# Side-chain swaps in a minibinder against elongation factor Ts

The target is bacterial elongation factor Ts.

Target sequence: MAAATSDDIKRLREETSCGVIDCKKALEEAKGDFNKAKEFLRKRGLEMAAKKSDRAVKEGRVETYIHTGNKIGVLVEVNCETDFVARNEDFCRFSREVAMHIAAMAPENVPALLQQLFVREPGKSIQDLLNELVAKIGENIVVSRFMRFKVGE

Starting minibinder sequence: GEEEEEREERFERAKEAARRQIEEQAEEEGLSEEEVQEMIQIVYEILAYAEFYGEEEEEEEEEQ

All structures here, and all verdicts on whether a swap strengthens, weakens or maintains binding, are computed rather than measured.

## A14H and L47W

What happens when the binder takes on two rings, through A14H and L47W? The mutant ranks worse than its parent, the starting design. Binder A14, in the first helix, grazes target V119, R120 and P122, while binder L47, in the second, rests against V119 and R120. The mutant cannot be placed reliably on the target. Crowding is plausible, but neither swap can be singled out.

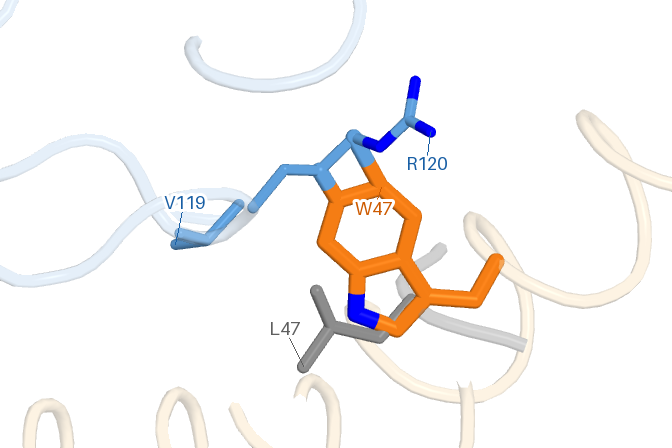
L47W beside target V119 and R120, with the old side chain gray, the new one orange and target residues blue. Dashes in these pictures mark polar contacts in a single prediction; a bond that most other predictions lack is treated as absent in the text.

## R13K and M39L

How does the conservative pair R13K and M39L fare? It ranks far worse, and no dependable complex emerges. Binder R13 has no lasting contact, whereas M39 lies against target M105. That casts suspicion on the branched leucine, though the pairing prevents a firm conclusion.

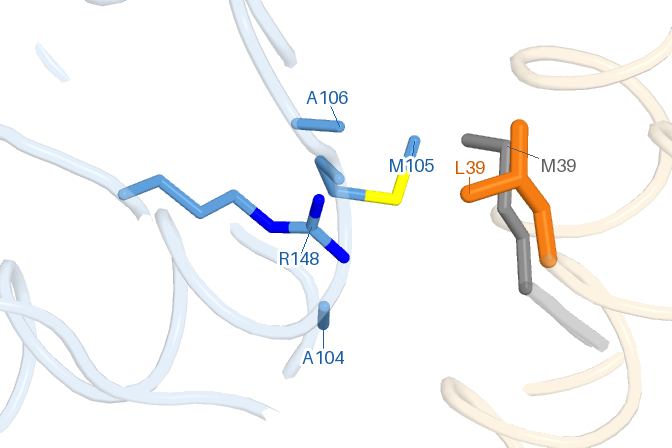
M39L with target A104, M105, A106 and R148.

## A14L and M39R

What do A14L and M39R do together? This mutant ranks better and becomes the parent. Leucine settles against target R120 and P122, which alanine only grazed. Arginine gives up methionine's packing against target M105 and just brushes A104 through A106. Fuller packing at position 14 may explain the gain, but neither swap is tested alone.

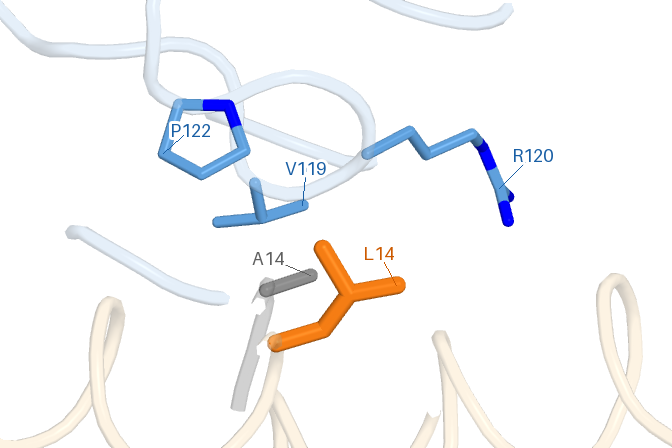
A14L with target V119, R120 and P122.

## Q21D

Where does Q21D, in the first helix, leave the design? It ranks worse. Glutamine lies against target M105 and L117 and hydrogen-bonds to the L117 backbone. The shorter aspartate, which lacks an amide donor, hardly reaches L117. The binder also shifts, and its V43 loses contact with target A104.

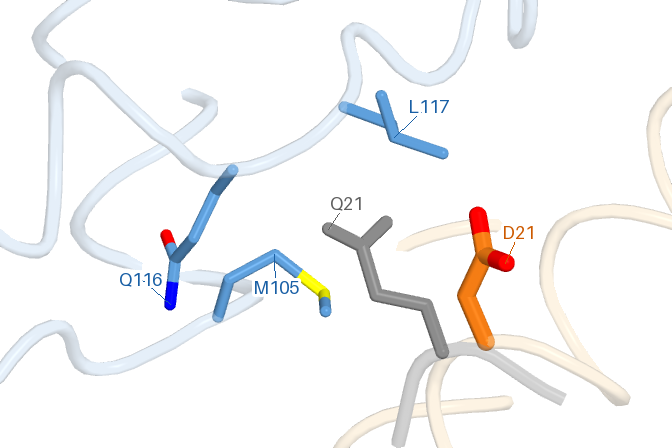
Q21D with target M105, Q116 and L117.

## E35D

Does shortening a second-helix acid through E35D matter? The ranking stays about the same, so the parent is kept. Glutamate sits near the similarly charged target E153, while aspartate forms a salt bridge with target K150. Binder V43 loses its contact with target A104, perhaps offsetting the new bridge.

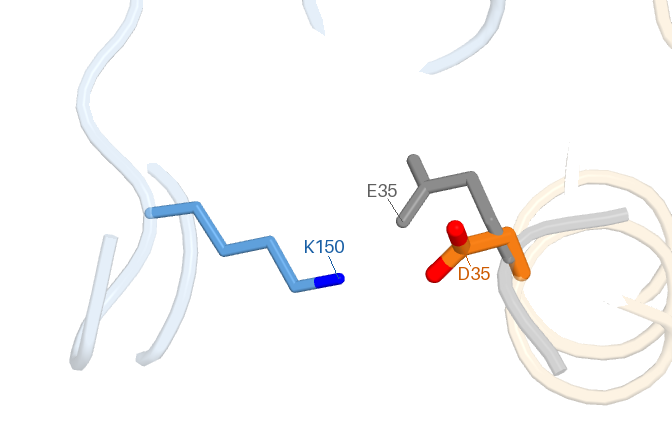
E35D with target K150.

## R39Y and L47M

What follows from R39Y and L47M? The result ranks far worse. In the parent, R39 skims target A104 through A106, and L47 leans on target V119 and R120. With a bulky ring and a flexible methionine in their places, the binder has no trustworthy placement, so contacts cannot reveal the cause.

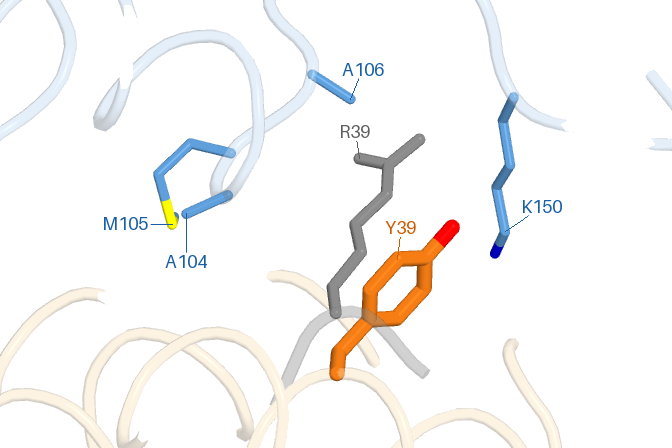
R39Y with target A104, M105, A106 and K150.

## E38Q

What if E38Q removes a charge from the second helix? The mutant ranks about level with the parent and is not adopted. A salt bridge to target K150 becomes a hydrogen bond to the same lysine, suggesting that a neutral polar partner suffices here.

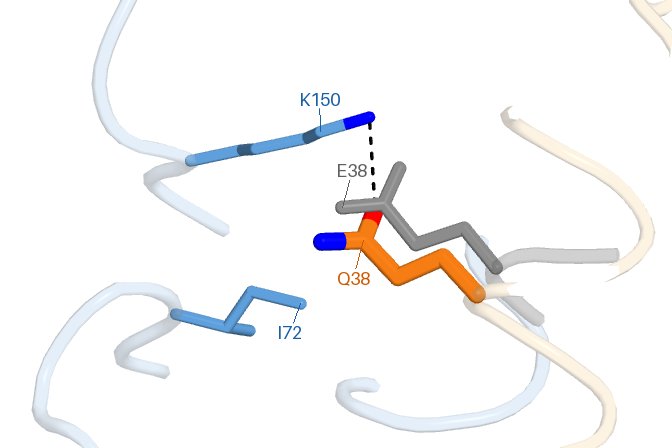
E38Q with target I72 and K150.

## V43L

How does the extra carbon of V43L affect things? Leucine ranks worse. Both side chains sit against target A104 and V119, so the contacts do not explain the difference. Valine's compact shape may simply fit more comfortably.

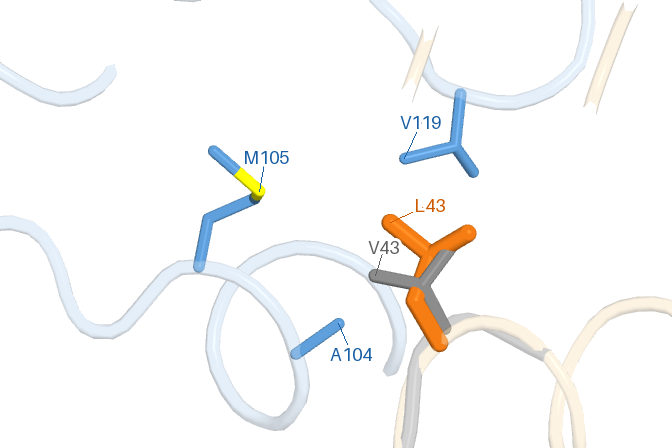
V43L with target A104, M105 and V119.

## Q21M and E45S

How do Q21M and E45S compare with the parent? Together they rank worse. Methionine touches target L117 and V119, but loses glutamine's contact with target M105 and its hydrogen bond to the L117 backbone. Serine only grazes target H67, to which glutamate was hydrogen-bonded. Either loss could contribute.

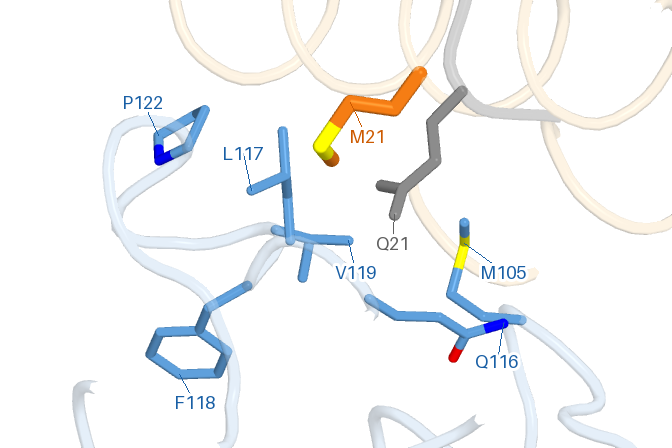
Q21M with target residues including M105, L117 and V119.

## Q25R

What comes of Q25R in the first helix? The design ranks worse, although arginine keeps glutamine's hydrogen bond to the backbone of target M105. The contacts leave this unexplained; the added length or charge may carry a cost.

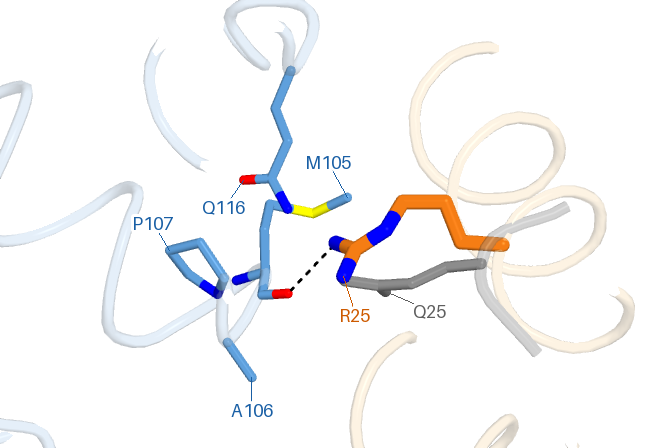
Q25R with target M105, A106, P107 and Q116.

## Q21F

How does the binder respond to Q21F? It ranks far worse and has no reliable bound arrangement. Phenylalanine cannot reproduce glutamine's hydrogen bond to the backbone of target L117. Aspartate and methionine also lost that bond, which suggests that it matters.

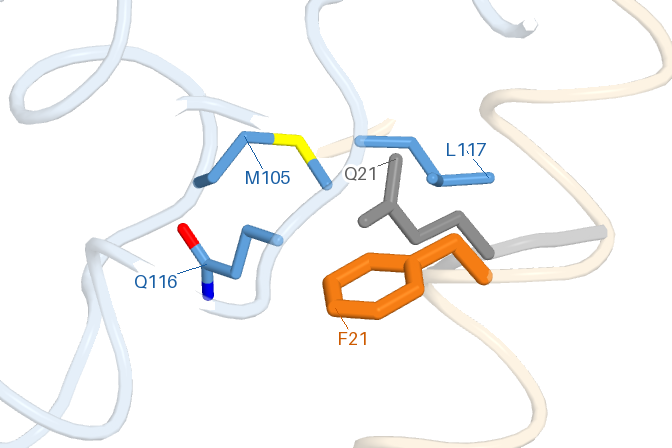
Q21F with target M105, Q116 and L117.

## Q25L and L47W

What is the effect of Q25L with L47W? This combination ranks far worse. Leucine forfeits the hydrogen bond to the target M105 backbone and only skims M105 and Q116. Tryptophan keeps position 47 against target V119 and R120. The lost bond is the visible change, but the bulky ring, present in an earlier losing pair, may share the blame.

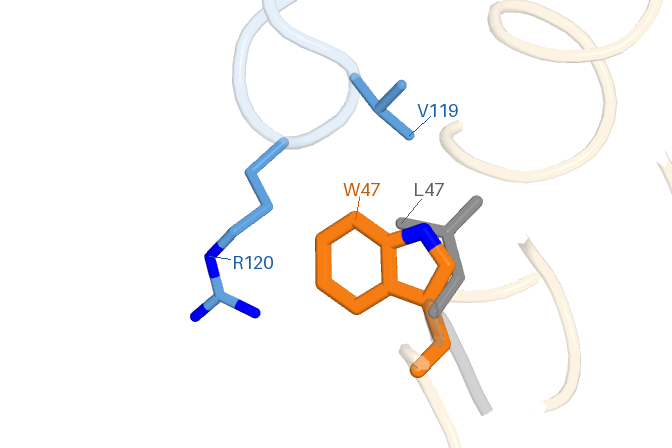
L47W with target V119 and R120.

## E45L

What happens when E45L replaces an acid with a hydrocarbon? The mutant ranks worse. The hydrogen bond to target H67 gives way to glancing contact with H67 and T68, and binder V43 parts from target A104. Leucine apparently gains too little packing to cover these losses.

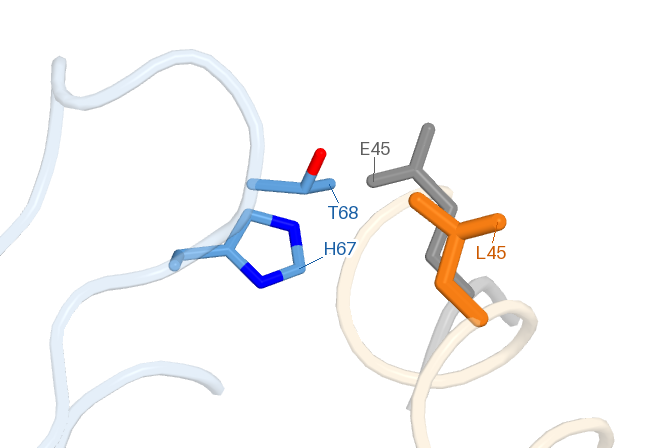
E45L with target H67 and T68.

## E35K

How does the charge reversal E35K turn out? It ranks better and is carried forward. An acid near target E153 disappears, though the lysine has no consistent partner in this model. Elsewhere, binder E51 gains a salt bridge to target R120 as binder L47 loses touch with that arginine, and binder I42 trades target H67 for K150. A better charge match near E153 may help, since E35D kept the negative charge and gained nothing, but these rearrangements could matter too.

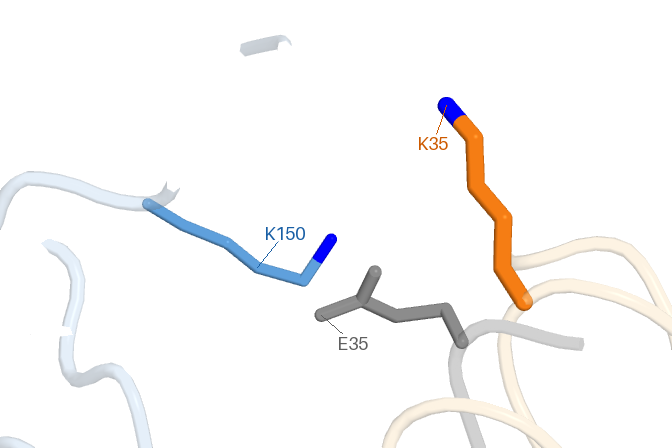
E35K with target K150.

## A50V

Does enlarging a second-helix side chain through A50V change anything? The ranking hardly moves, and alanine stays. Both residues lie against target R120. Valine adds contact with target M100 but loses a backbone hydrogen bond to R120, possibly an even trade.

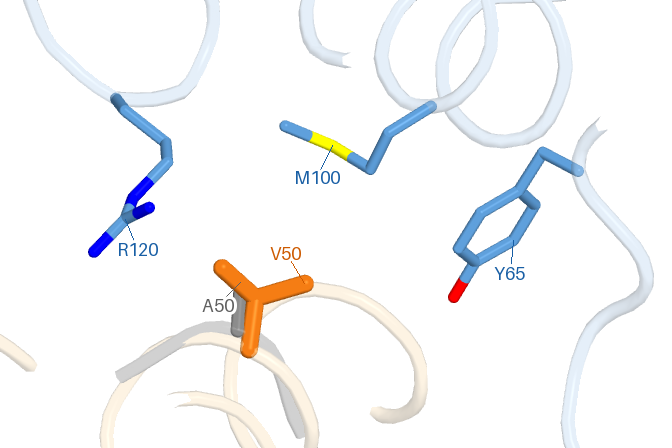
A50V with target Y65, M100 and R120.

## I42D

What if I42D puts a charge in place of a hydrophobic side chain? The mutant ranks better and becomes the parent. Isoleucine rests against target I72 and K150. Aspartate keeps the I72 contact and forms salt bridges with target R148 and K150, while binder E29 comes against target E108. The neighboring positive charges probably make this site better suited to an acid.

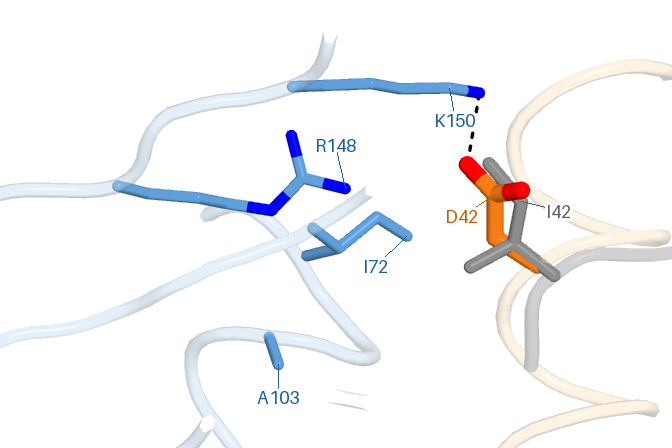
I42D with target I72, A103, R148 and K150.

## E58Q and E62A

What do E58Q and E62A do in the binder's acidic tail? They leave the ranking about the same and are not kept. Neither loop position holds a contact with the target before or after, which probably explains the indifference.

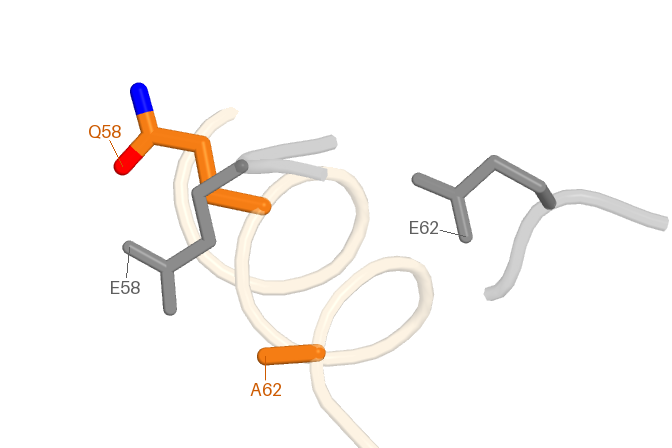
E58Q and E62A, with no target residue near enough to draw.

## E58Q

And E58Q alone? It ranks about even with the parent, which is retained. Neither the acid nor the amide engages the target consistently, so this charge appears to matter little.

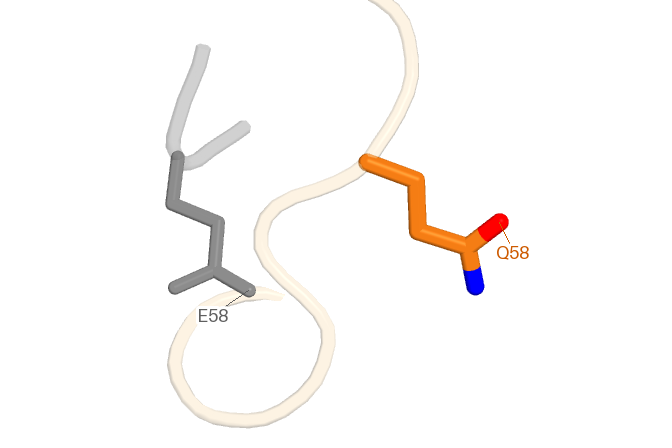
E58Q, with the old binder overlaid on the new pose and no target residue near enough to draw.

## E45S

How does E45S fare by itself? The mutant ranks about the same, and the parent stands. By now E45 only brushes target H67, whereas serine lies against it and forms a hydrogen bond, without evident benefit. This tolerance hints that Q21M drove the earlier paired loss, although the parent has since changed.

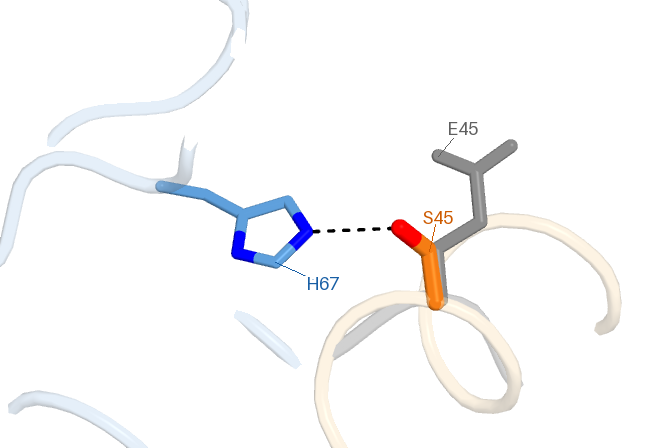
E45S with target H67.

## What the target wants from a binder

The best design carries A14L, E35K, M39R and I42D. It ranks far better than the start, and its interface is predicted with confidence.

Final sequence: GEEEEEREERFERLKEAARRQIEEQAEEEGLSEEKVQERIQDVYEILAYAEFYGEEEEEEEEEQ

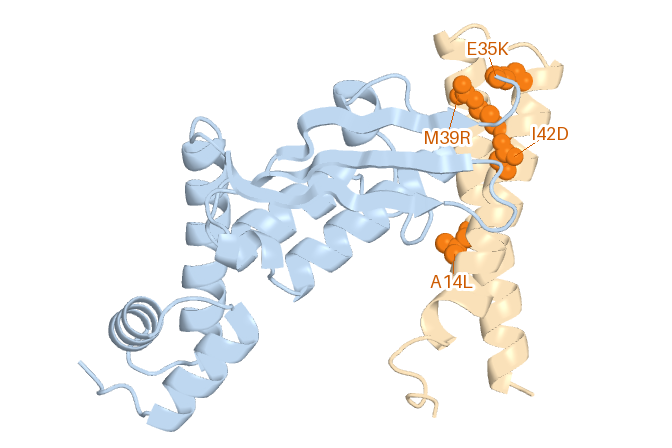
The final complex, with the target pale blue, the binder pale orange and side chains that differ from the start as orange spheres.

In the binder's first helix, the predictions favor glutamines at 21 and 25, which hydrogen-bond to the target backbone at L117 and M105, respectively. Binder I22 covers target M105, and binder L14 and A17 meet target P122. The benefit of L14 is seen only together with R39.

In the second helix, they favor a hydrophobic center: V43 against target A104, I46 against target H67, M100, A103 and A104, and L47 against target V119. Complementary charges flank it. Binder D42 pairs with target R148 and K150, E51 with target R120 and, in the final model, K35 with target E153. Positions 38 and 45 accept an acid or the neutral polar residue tried, and removing the tail charges at 58 and 62 changes little.

The predictions argue against replacing either glutamine, putting leucine at 43 or 45, or leaving an acid at 35. Tryptophan or methionine at 47, leucine or tyrosine at 39 and histidine at 14 also deserve caution, though each lost only as part of a pair.